A tryptophan in a surface loop is the landmark of this site on an SMI1/KNR4 family protein from Malaciobacter, the target of a 67-residue minibinder. None of these binders has been made or tested, and every structure and outcome is computed.

Target sequence: MNRLNKNSLESLEYLKKLCEKEIISWPIDFEFYQVSKEELNQTFKYWFGNETWSSCNDSFIQFGKDASGSMFLLWFYPKLKTEPPVVFMDSEGEAYLVSSCITDFIKQLASGYLFFNNSWIELSLKEKKELNWELLKEEVNEHFGVTNINPQELTQIAKLNHPNFSDWVKSKI

Starting binder: MTEEEIKEQAKEAIRKKYRQFAAGGLPNDDNMYSHLRYAGLKHLAKYGLSSSFSATKEDLRKIIARA

The predicted pose of the binder on its target:
Amino acid sequence: MNRLNKNSLESLEYLKKLCEKEIISWPIDFEFYQVSKEELNQTFKYWFGNETWSSCNDSFIQFGKDASGSMFLLWFYPKLKTEPPVVFMDSEGEAYLVSSCITDFIKQLASGYLFFNNSWIELSLKEKKELNWELLKEEVNEHFGVTNINPQELTQIAKLNHPNFSDWVKSKI
Amino acid sequence: MTEEEIKEQAKEAIRKKYRQFAAGGLPNDDNMYSHLRYAGLKHLAKYGLSSSFSATKEDLRKIIARA
């Protein structure tokens, strides 16, 4: 399922604008980055070295990357009943569920934490000042009408809602 | 090995990554700083200290000035 609903499309556009305006910026290690289905298939072929992943290209939409080129993707599977969850795949073949949807991912990026090694690590006060985190936090909280975001809790909720990601990845390798 | 010694090793990992960028003629841009930050975090993670890491761009500039 590669079709995105209206909410997911609006959230992607919002995320893109936050990045273009540098409201989301260093030290948050996220670049908004979209690729064609063909390009994503080539990336999977190089990373996993088999054609099985290329036949699963309809399972993912890439929308971001980090400085190392690891990918942030939306994941689709046959029994998915919600918006697609956000997953992370690194160039060494590690794959992690990150959030239940793009909206939750944006909240996580605005939380004052950095995603590293399958977890969320809080930025220091001086790093939060460098990011102008109060501006980013206020912008995103106002946009979604939320407060008190804990990014690890959102990741845990995603894992509860989509518990099969690790096994699904292993079934395709 | 003390926490301070491990942190000094993380700084040296950062300097090593910078030297790789400099040897390749690569620019000192946000992509480079992300790689530098990652090198420090990766080193500290080996010792369970990644949550104690803190480095602004100014901190990173000071570290690589001694590379």
């Amino acid at each position: 399922m590669n079709r995105l609903n209206k909410n997911s499309l609006e959230s992607l556009e919002y995320l893109k604008k936050l990045c273009e305006k540098e409201i989301i910026s260093w030290p948050i290690d996220f670049e908004f980055y979209q690729v064609s289905k063909e390009e994503l298939n080539q990336t999977f072929k190089y990373w996993f070295g088999n054609e099985t992943w290329s036949s699963c290209n309809d399972s993912f939409i890439q929308f971001g990357k980090d400085a190392s080129g690891s990918m942030f993707l939306l994941w689709f599977y046959p029994k998915l009943k919600t918006e697609p969850p956000v997953v992370f795949m690194d160039s060494e073949g590690e794959a992690y569920l990150v959030s239940s949807c793009i909206t939750d991912f944006i909240k996580q990026l605005a939380s004052g934490y950095l995603f590293f090694n399958n977890s969320w690590i809080e930025l220091s006060l001086k790093e939060k000042k460098e990011l102008n985190w109060e501006l980013l936090k206020e912008e995103v909280n106002e946009h979604f009408g939320v407060t008190n975001i804990n990014p690890q809790e959102l990741t845990q909720i995603a894992k509860l809602n989509h518990p099969n990601f690790s096994d699904w990845v292993k079934s395709k390798i | 090995m003390t926490e301070e010694e491990i942190k000094e090793q993380a700084k040296e990992a950062i300097r090593k990554k910078y030297r790789q960028f400099a040897a390749g003629g690569l620019p000192n841009d946000d992509n480079m700083y992300s790689h530098l930050r990652y090198a420090g975090l990766k080193h500290l993670a080996k010792y369970g200290l990644s949550s104690s890491f803190s480095a602004t761009k100014e901190d990173l500039r000071k570290i690589i000035a001694r590379a």

At the outset, binder Tyr33, Arg37, Lys57 and Leu60 gather around that tryptophan, target Trp26. Binder Tyr38, Leu41 and Ala45, on helix 2, meet target Phe116, while the loop leading into helix 3 runs along target Ser124, Lys126, Glu127 and Glu130. Every replacement is made in the current lead, meaning the best binder so far, and is kept only if the mutant outperforms it.

Problem: Will p.Asn31Lys and p.Ser34Leu let the binder engage the target more strongly?

Solution: No, far less strongly, by prediction. Both original helix 2 residues only graze the target near its Ala67. The mutant has no reliable pose, so neither replacement can be singled out.

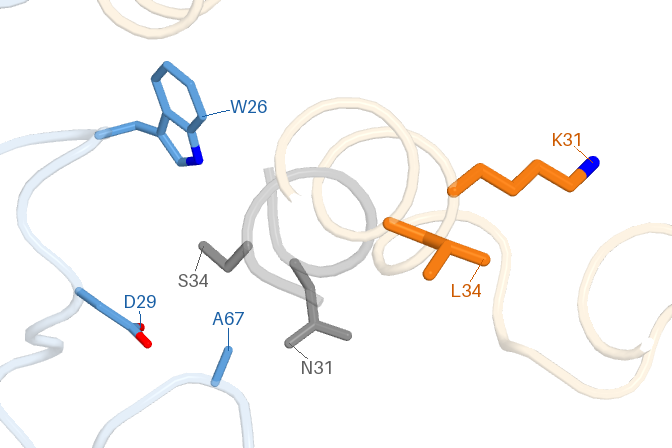
Replacements p.Ser34Leu and p.Asn31Lys are laid onto the earlier pose, old side chains gray and new ones orange, with target Trp26, Asp29 and Ala67 in blue. Here and below, any dashes link polar atoms that lie close in one sampled model; some don't hold up in repeat predictions, and the text doesn't count them.

Problem: How does a mutant with p.Ala45Leu, p.Phe53Trp and p.Leu60Phe fare against the current lead?

Solution: It is predicted to fare far worse. Binder Ala45 rests on target Phe116, binder Leu60 on target Trp26, and binder Phe53 brushes target Glu127. All three grow, so crowding is possible, but no dependable pose confirms it.

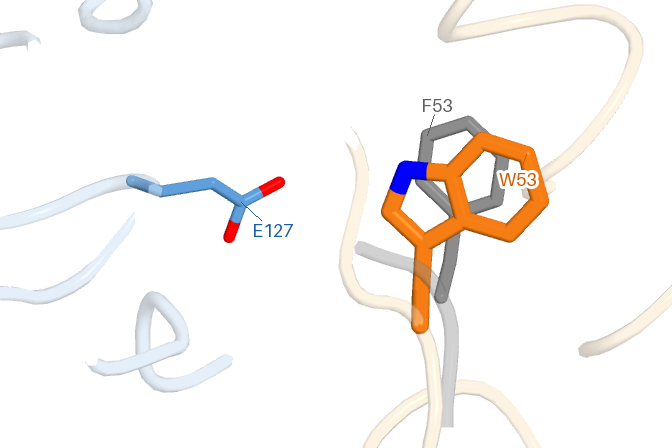
Replacement p.Phe53Trp appears with target Glu127.

Problem: With p.Gln9Leu and p.Ser34Leu, is predicted binding stronger or weaker?

Solution: Far stronger, and this mutant becomes the current lead. Where serine hardly reached, binder Leu34 lies against target Trp26, Pro27, Asp29 and Ala67, plausibly burying more nonpolar surface. Binder position 9, on helix 1, makes no lasting contact either way, though it may contribute indirectly. Since Leu34 was also in the first mutant, suspicion there shifts toward Lys31.

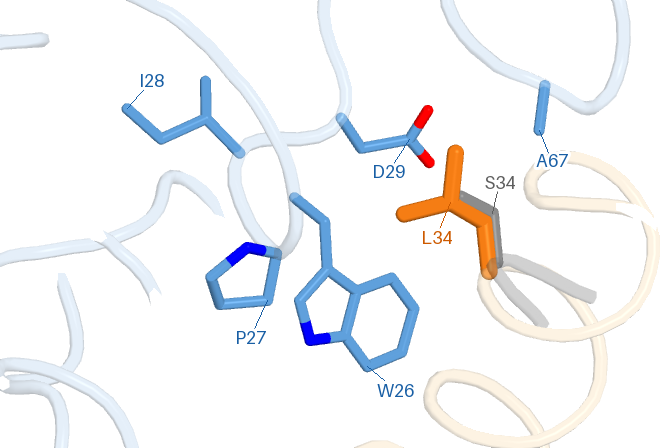
Replacement p.Ser34Leu is shown among target Trp26, Pro27, Ile28, Asp29 and Ala67.

Problem: Will p.Asn31Lys, p.Lys42Tyr and p.Ala55Phe tighten the binder's hold?

Solution: No, the computed hold is far weaker, with no settled pose. Binder Asn31 and Lys42 only skim the target, while Ala55, in the binder's loop, makes a backbone hydrogen bond to target Glu127. Lys31 is again suspect, but so are the two new rings.

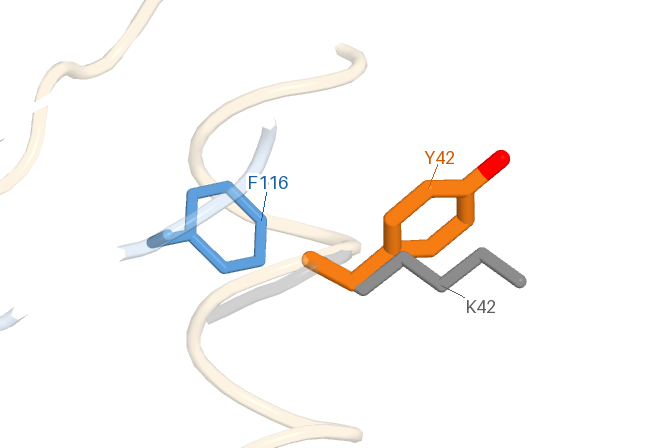
Replacement p.Lys42Tyr is overlaid on the earlier pose beside target Phe116.

Problem: How would you describe the effect of p.Tyr33Leu, p.His35Met and p.Lys42Tyr?

Solution: The mutant fares far worse in prediction and cannot be placed reliably. In the current lead, binder Tyr33 leans on target Trp26, and binder His35 hydrogen-bonds to the backbone of target Ala67. Leucine lacks the ring and methionine cannot donate that bond, so either loss could matter.

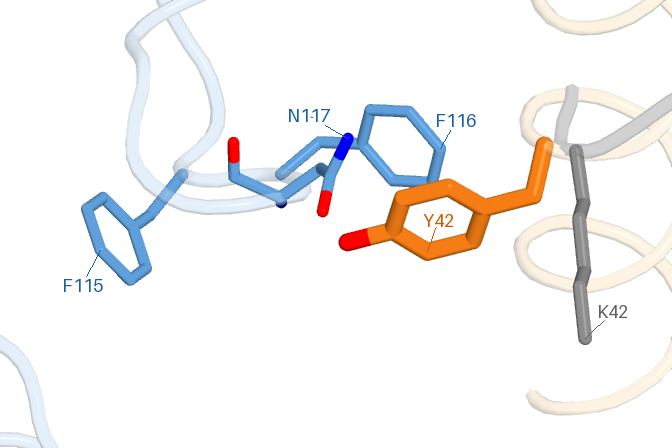
Replacement p.Lys42Tyr is set on the earlier pose with target Phe115, Phe116 and Asn117.

Problem: Pick the word for binding after p.Ala55Ile and p.Lys57Arg: stronger or weaker?

Solution: Weaker, by a wide predicted margin. Binder position 55 keeps its backbone hydrogen bond to target Glu127. On helix 3, binder Arg57 touches target Trp26 and makes a backbone hydrogen bond to target Glu130, just as lysine does. The contacts do not explain the drop.

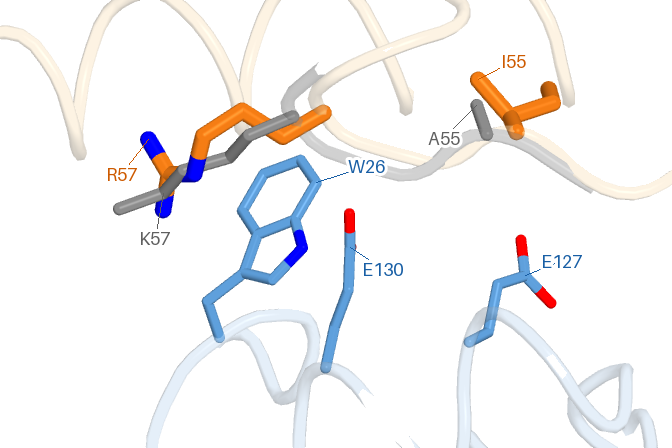
Replacements p.Lys57Arg and p.Ala55Ile appear with target Trp26, Glu127 and Glu130.

Problem: Will p.Asn31Lys, p.Lys42Tyr and p.Ala45Phe strengthen engagement?

Solution: No, modelled engagement is far weaker and the pose is uncertain. Binder Ala45 contacts target Phe116, which binder Lys42 just reaches, and two rings there might compete for room. Lys31 and Tyr42 both recur from earlier losing mutants, so this says little about Phe45 itself.

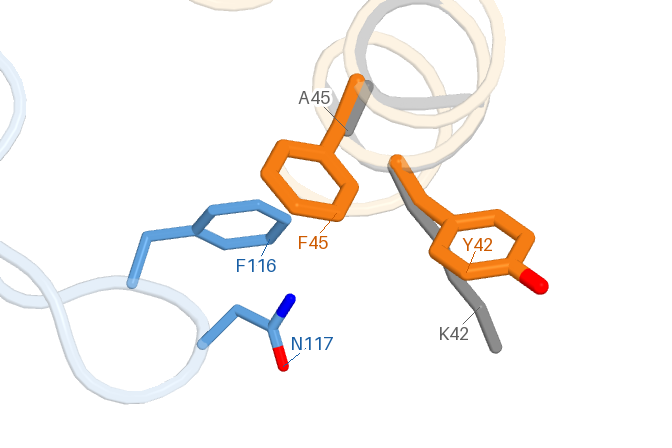
Replacements p.Ala45Phe and p.Lys42Tyr are laid onto the earlier pose near target Phe116 and Asn117.

Problem: How does the combination of p.His35Met, p.Tyr38Lys and p.Ala45Phe compare with the current lead?

Solution: It is computed to fare far worse. The binder gives up His35, which engages target Ala67 and Ser68, and alters two residues lying on target Phe116. Without a trustworthy pose, these helix 2 replacements cannot be disentangled.

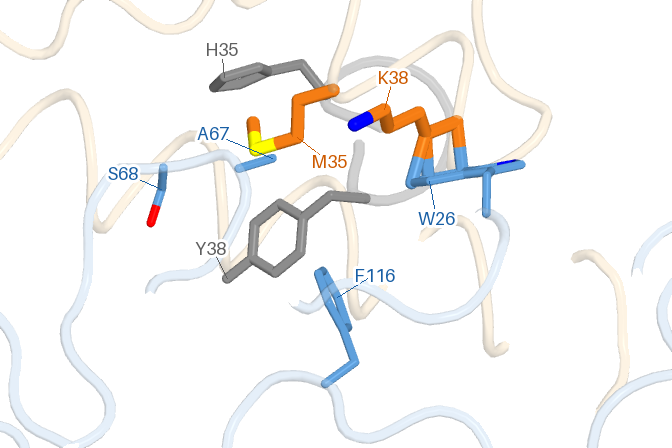
Replacements p.His35Met and p.Tyr38Lys are drawn with target Trp26, Ala67, Ser68 and Phe116.

Problem: Do p.Leu34Arg and p.Ala55Arg make predicted binding stronger or weaker?

Solution: Far weaker, and no clear pose emerges. Arginine might seem suited to target Asp29 or Glu127. However, binder Leu34 covers target Trp26 and Pro27, where burying a charge is probably costly, and the bond at binder Ala55 is a backbone one that needs no charge.

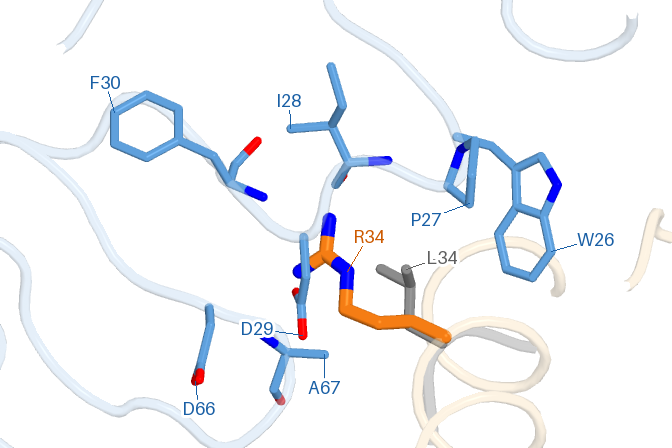
Replacement p.Leu34Arg is overlaid on the earlier pose amid target Trp26, Pro27, Asp29, Asp66 and Ala67.

Problem: Will p.Leu41Ile and p.Ser50Pro help the binder grip the target?

Solution: No, the expected grip is far weaker, with placement unresolved. Binder Leu41 presses on target Phe116, and binder Ser50 grazes target Ile121. Isoleucine branches nearer the helix backbone and proline restricts the loop, so either could disturb the fit.

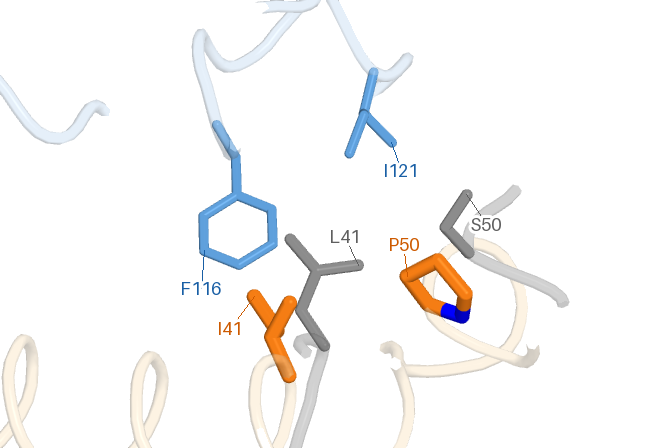
Replacements p.Leu41Ile and p.Ser50Pro appear with target Phe116 and Ile121.

Problem: How does a mutant with p.Tyr33Phe, p.Tyr38Glu and p.Ala55Glu fare?

Solution: Far worse, by prediction. The binder's two tyrosines lie against target Trp26 and Phe116, and its Ala55 bonds to target Glu127. Added glutamates may be repelled by this acidic site, although there is no firm pose to show it.

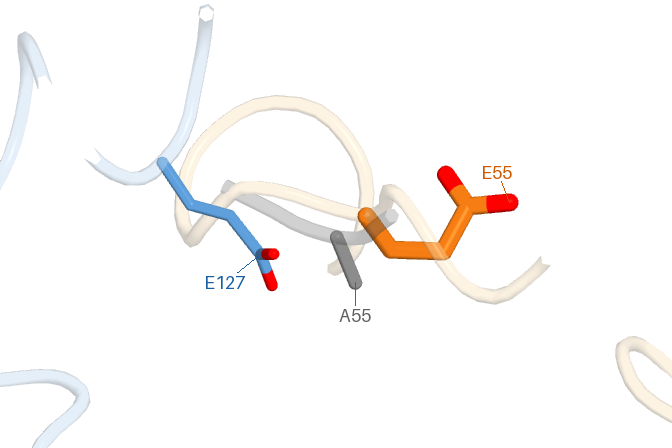
Replacement p.Ala55Glu is shown beside target Glu127.

Problem: Which word suits binding with p.His35Asn, p.Arg37Phe and p.Glu58Gln, stronger or weaker?

Solution: Weaker, and greatly so in the model, which yields no convincing pose. Binder Arg37 both lies along target Trp26 and forms a salt bridge with target Glu127, and phenylalanine cannot supply that charge. The hydrogen bond from binder His35 is also at risk, whereas binder Glu58 has little contact to lose.

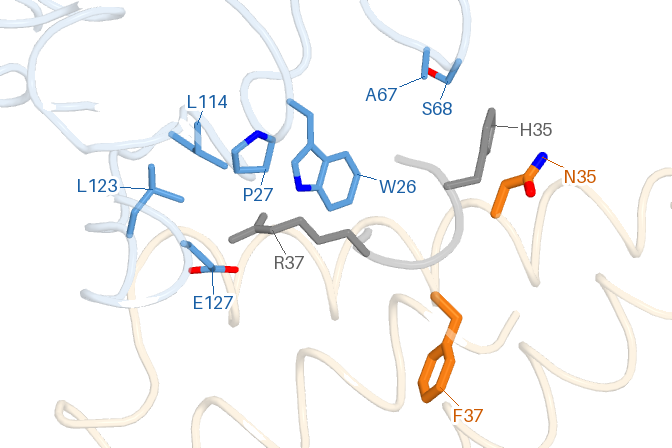
Replacements p.His35Asn and p.Arg37Phe are set on the earlier pose with target Trp26, Ala67, Ser68 and Glu127.

Problem: Will p.Tyr38Lys, p.His43Val and p.Ala45Phe let the binder engage more strongly?

Solution: Yes, more strongly by prediction, and all three pass into the current lead. Binder Lys38 keeps the contact with target Phe116 while adding salt bridges to target Asp29 and Asp66 and a hydrogen bond to target Ser68. Lysine's nonpolar stem and charged tip seem well matched to this mixed patch.

Binder Phe45 reaches beyond target Phe116 to Asn117 and Ile121, while binder position 43 stays out of steady contact. Binder Leu41 and Ser50 now settle on target Ile121, and binder Lys42 on target Phe116. No replacement earns the credit alone, but Lys38 and Phe45 lost earlier alongside p.His35Met, which suggests that keeping His35, gaining Val43, or both, matters.

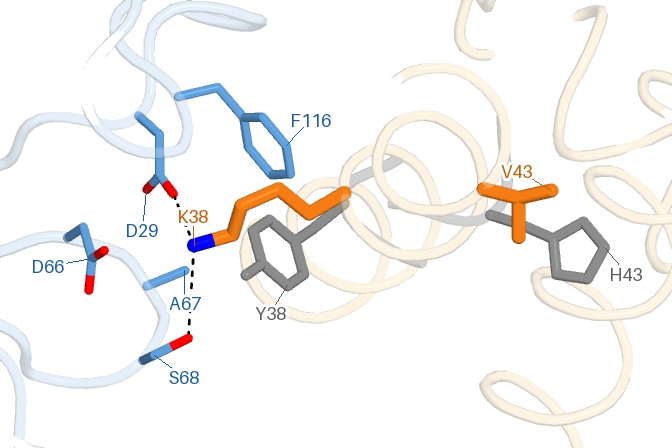
Replacements p.Tyr38Lys and p.His43Val appear with target Asp29, Asp66, Ser68 and Phe116.

Problem: How does the binder fare with p.Tyr33Leu, p.Leu34Met and p.Ser50Ile?

Solution: Far worse than the current lead, as computed, and without an assured pose. Binder Tyr33 and Leu34 both meet target Trp26, and binder Ser50 meets target Ile121. All the newcomers are nonpolar, so shape probably counts as well as greasiness.

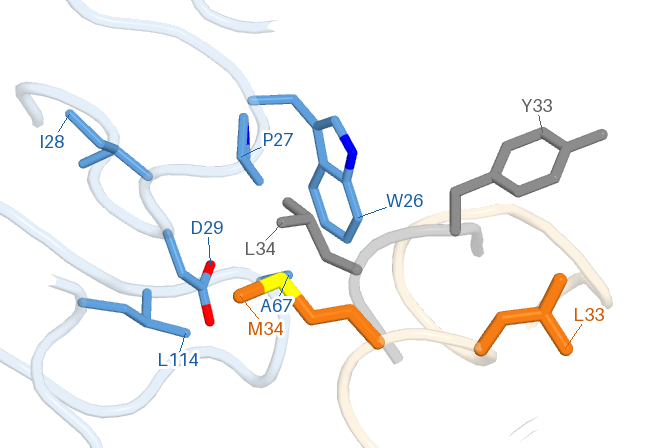
Replacements p.Leu34Met and p.Tyr33Leu are drawn with target Trp26, Pro27, Asp29 and Ala67.

Problem: Is predicted binding stronger or weaker with p.Asp30Glu, p.Phe53Leu and p.Ser54Thr?

Solution: Far weaker. Binder Glu30 gains contact with target Trp26 and binder position 53 stays marginal, but Thr54 lacks serine's hydrogen bond to target Ser124. Binder Leu34 also loses its packing against target Pro27, as does binder Lys42 against target Phe116. Modest replacements can apparently shift distant parts of an interface.

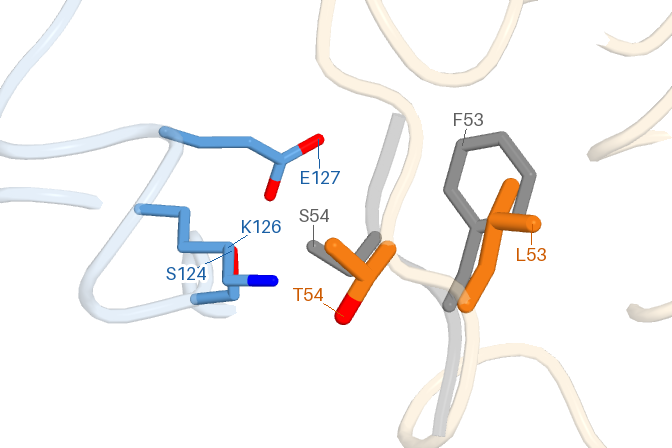
Replacements p.Ser54Thr and p.Phe53Leu appear with target Ser124, Lys126 and Glu127.

Problem: Will p.Leu34Met and p.Ser54Lys give a firmer hold?

Solution: No, the predicted hold is far looser and the pose is in doubt. Flexible methionine may fit less snugly than leucine beside target Trp26. Lysine may forfeit serine's bond to target Ser124 while bringing a like charge near target Lys126.

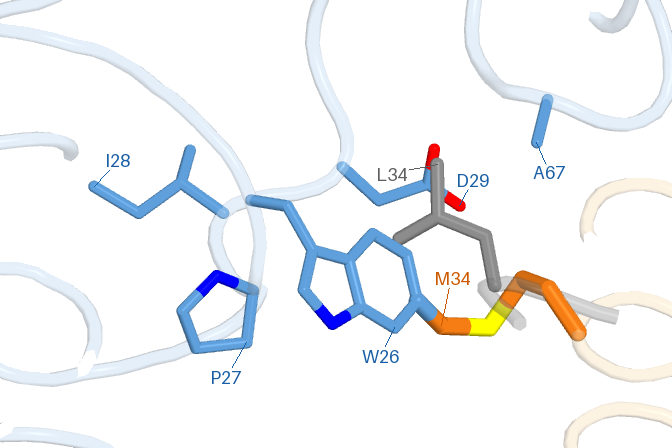
Replacement p.Leu34Met is shown among target Trp26, Pro27, Ile28, Asp29 and Ala67.

Problem: How does a mutant with p.Arg37Glu and p.Leu60Asn measure up to the current lead?

Solution: It is expected to fare far worse, and has no reliable pose. Both original residues flank target Trp26. Reversing the charge likely turns the salt bridge with target Glu127 into repulsion, and polar asparagine is probably a poorer cover for the ring.

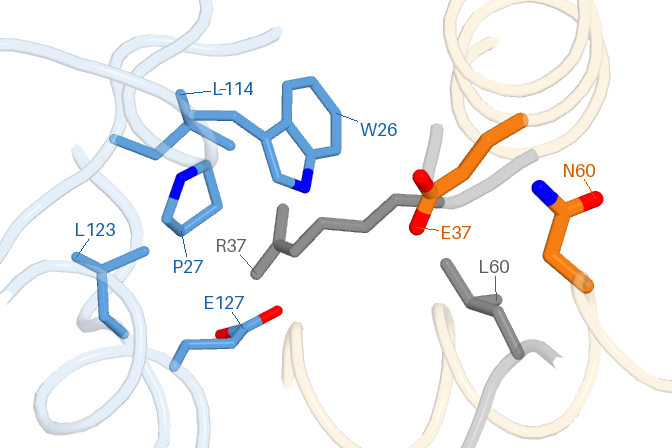
Replacements p.Arg37Glu and p.Leu60Asn appear with target Trp26, Leu114, Leu123 and Glu127.

Problem: Choose the word for binding with p.Gln20Glu, p.Asn31Glu and p.Phe45Leu: stronger or weaker?

Solution: Weaker, by prediction. Binder Leu45 still meets target Phe116 and Asn117 but no longer Ile121. Binder position 20 makes no lasting contact, and position 31 still only brushes target Ala67. The shorter reach, the added negative charge, or both may be responsible.

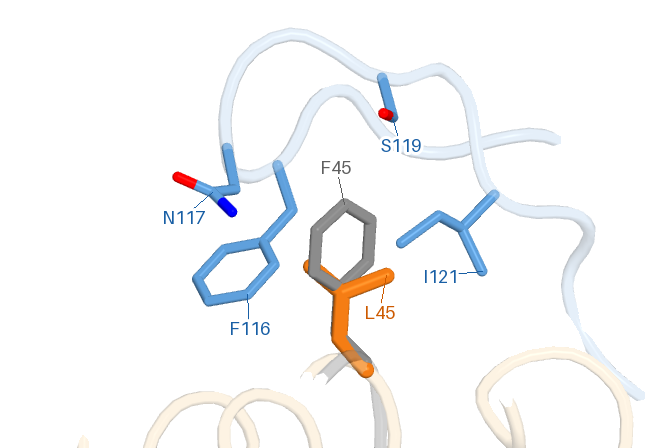
Replacement p.Phe45Leu is drawn with target Phe116, Asn117, Ser119 and Ile121.

The best design overall carries p.Gln9Leu, p.Ser34Leu, p.Tyr38Lys, p.His43Val and p.Ala45Phe. It is predicted to fare far better than the starting binder, and its interface is modelled with confidence.

Final binder: MTEEEIKELAKEAIRKKYRQFAAGGLPNDDNMYLHLRKAGLKVLFKYGLSSSFSATKEDLRKIIARA

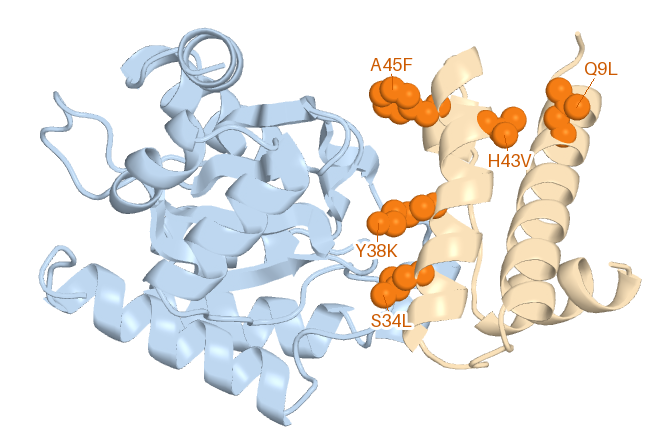
The whole final complex shows the target in pale blue and the binder in pale orange, with side chains that differ from the start as orange spheres.

The predictions favor a binder that surrounds target Trp26 with tyrosine at 33, leucines at 34 and 60, and the long stems of Arg37 and Lys57, with Arg37 also pairing with target Glu127. Along helix 2, they favor His35 for its bond to target Ala67, lysine at 38 facing target Asp29 and Asp66, and Leu41 with an aromatic residue at 45 spanning target Phe116 and Ile121. In the binder's loop, they favor keeping the small residues Ser50, Ser54 and Ala55.

Because the replacements come in groups, the cautions are inferences. The predictions disfavor binders with new acidic residues facing this acidic site, charge or methionine at 34, lysine at 31, tyrosine at 42, or extra bulk in the loop.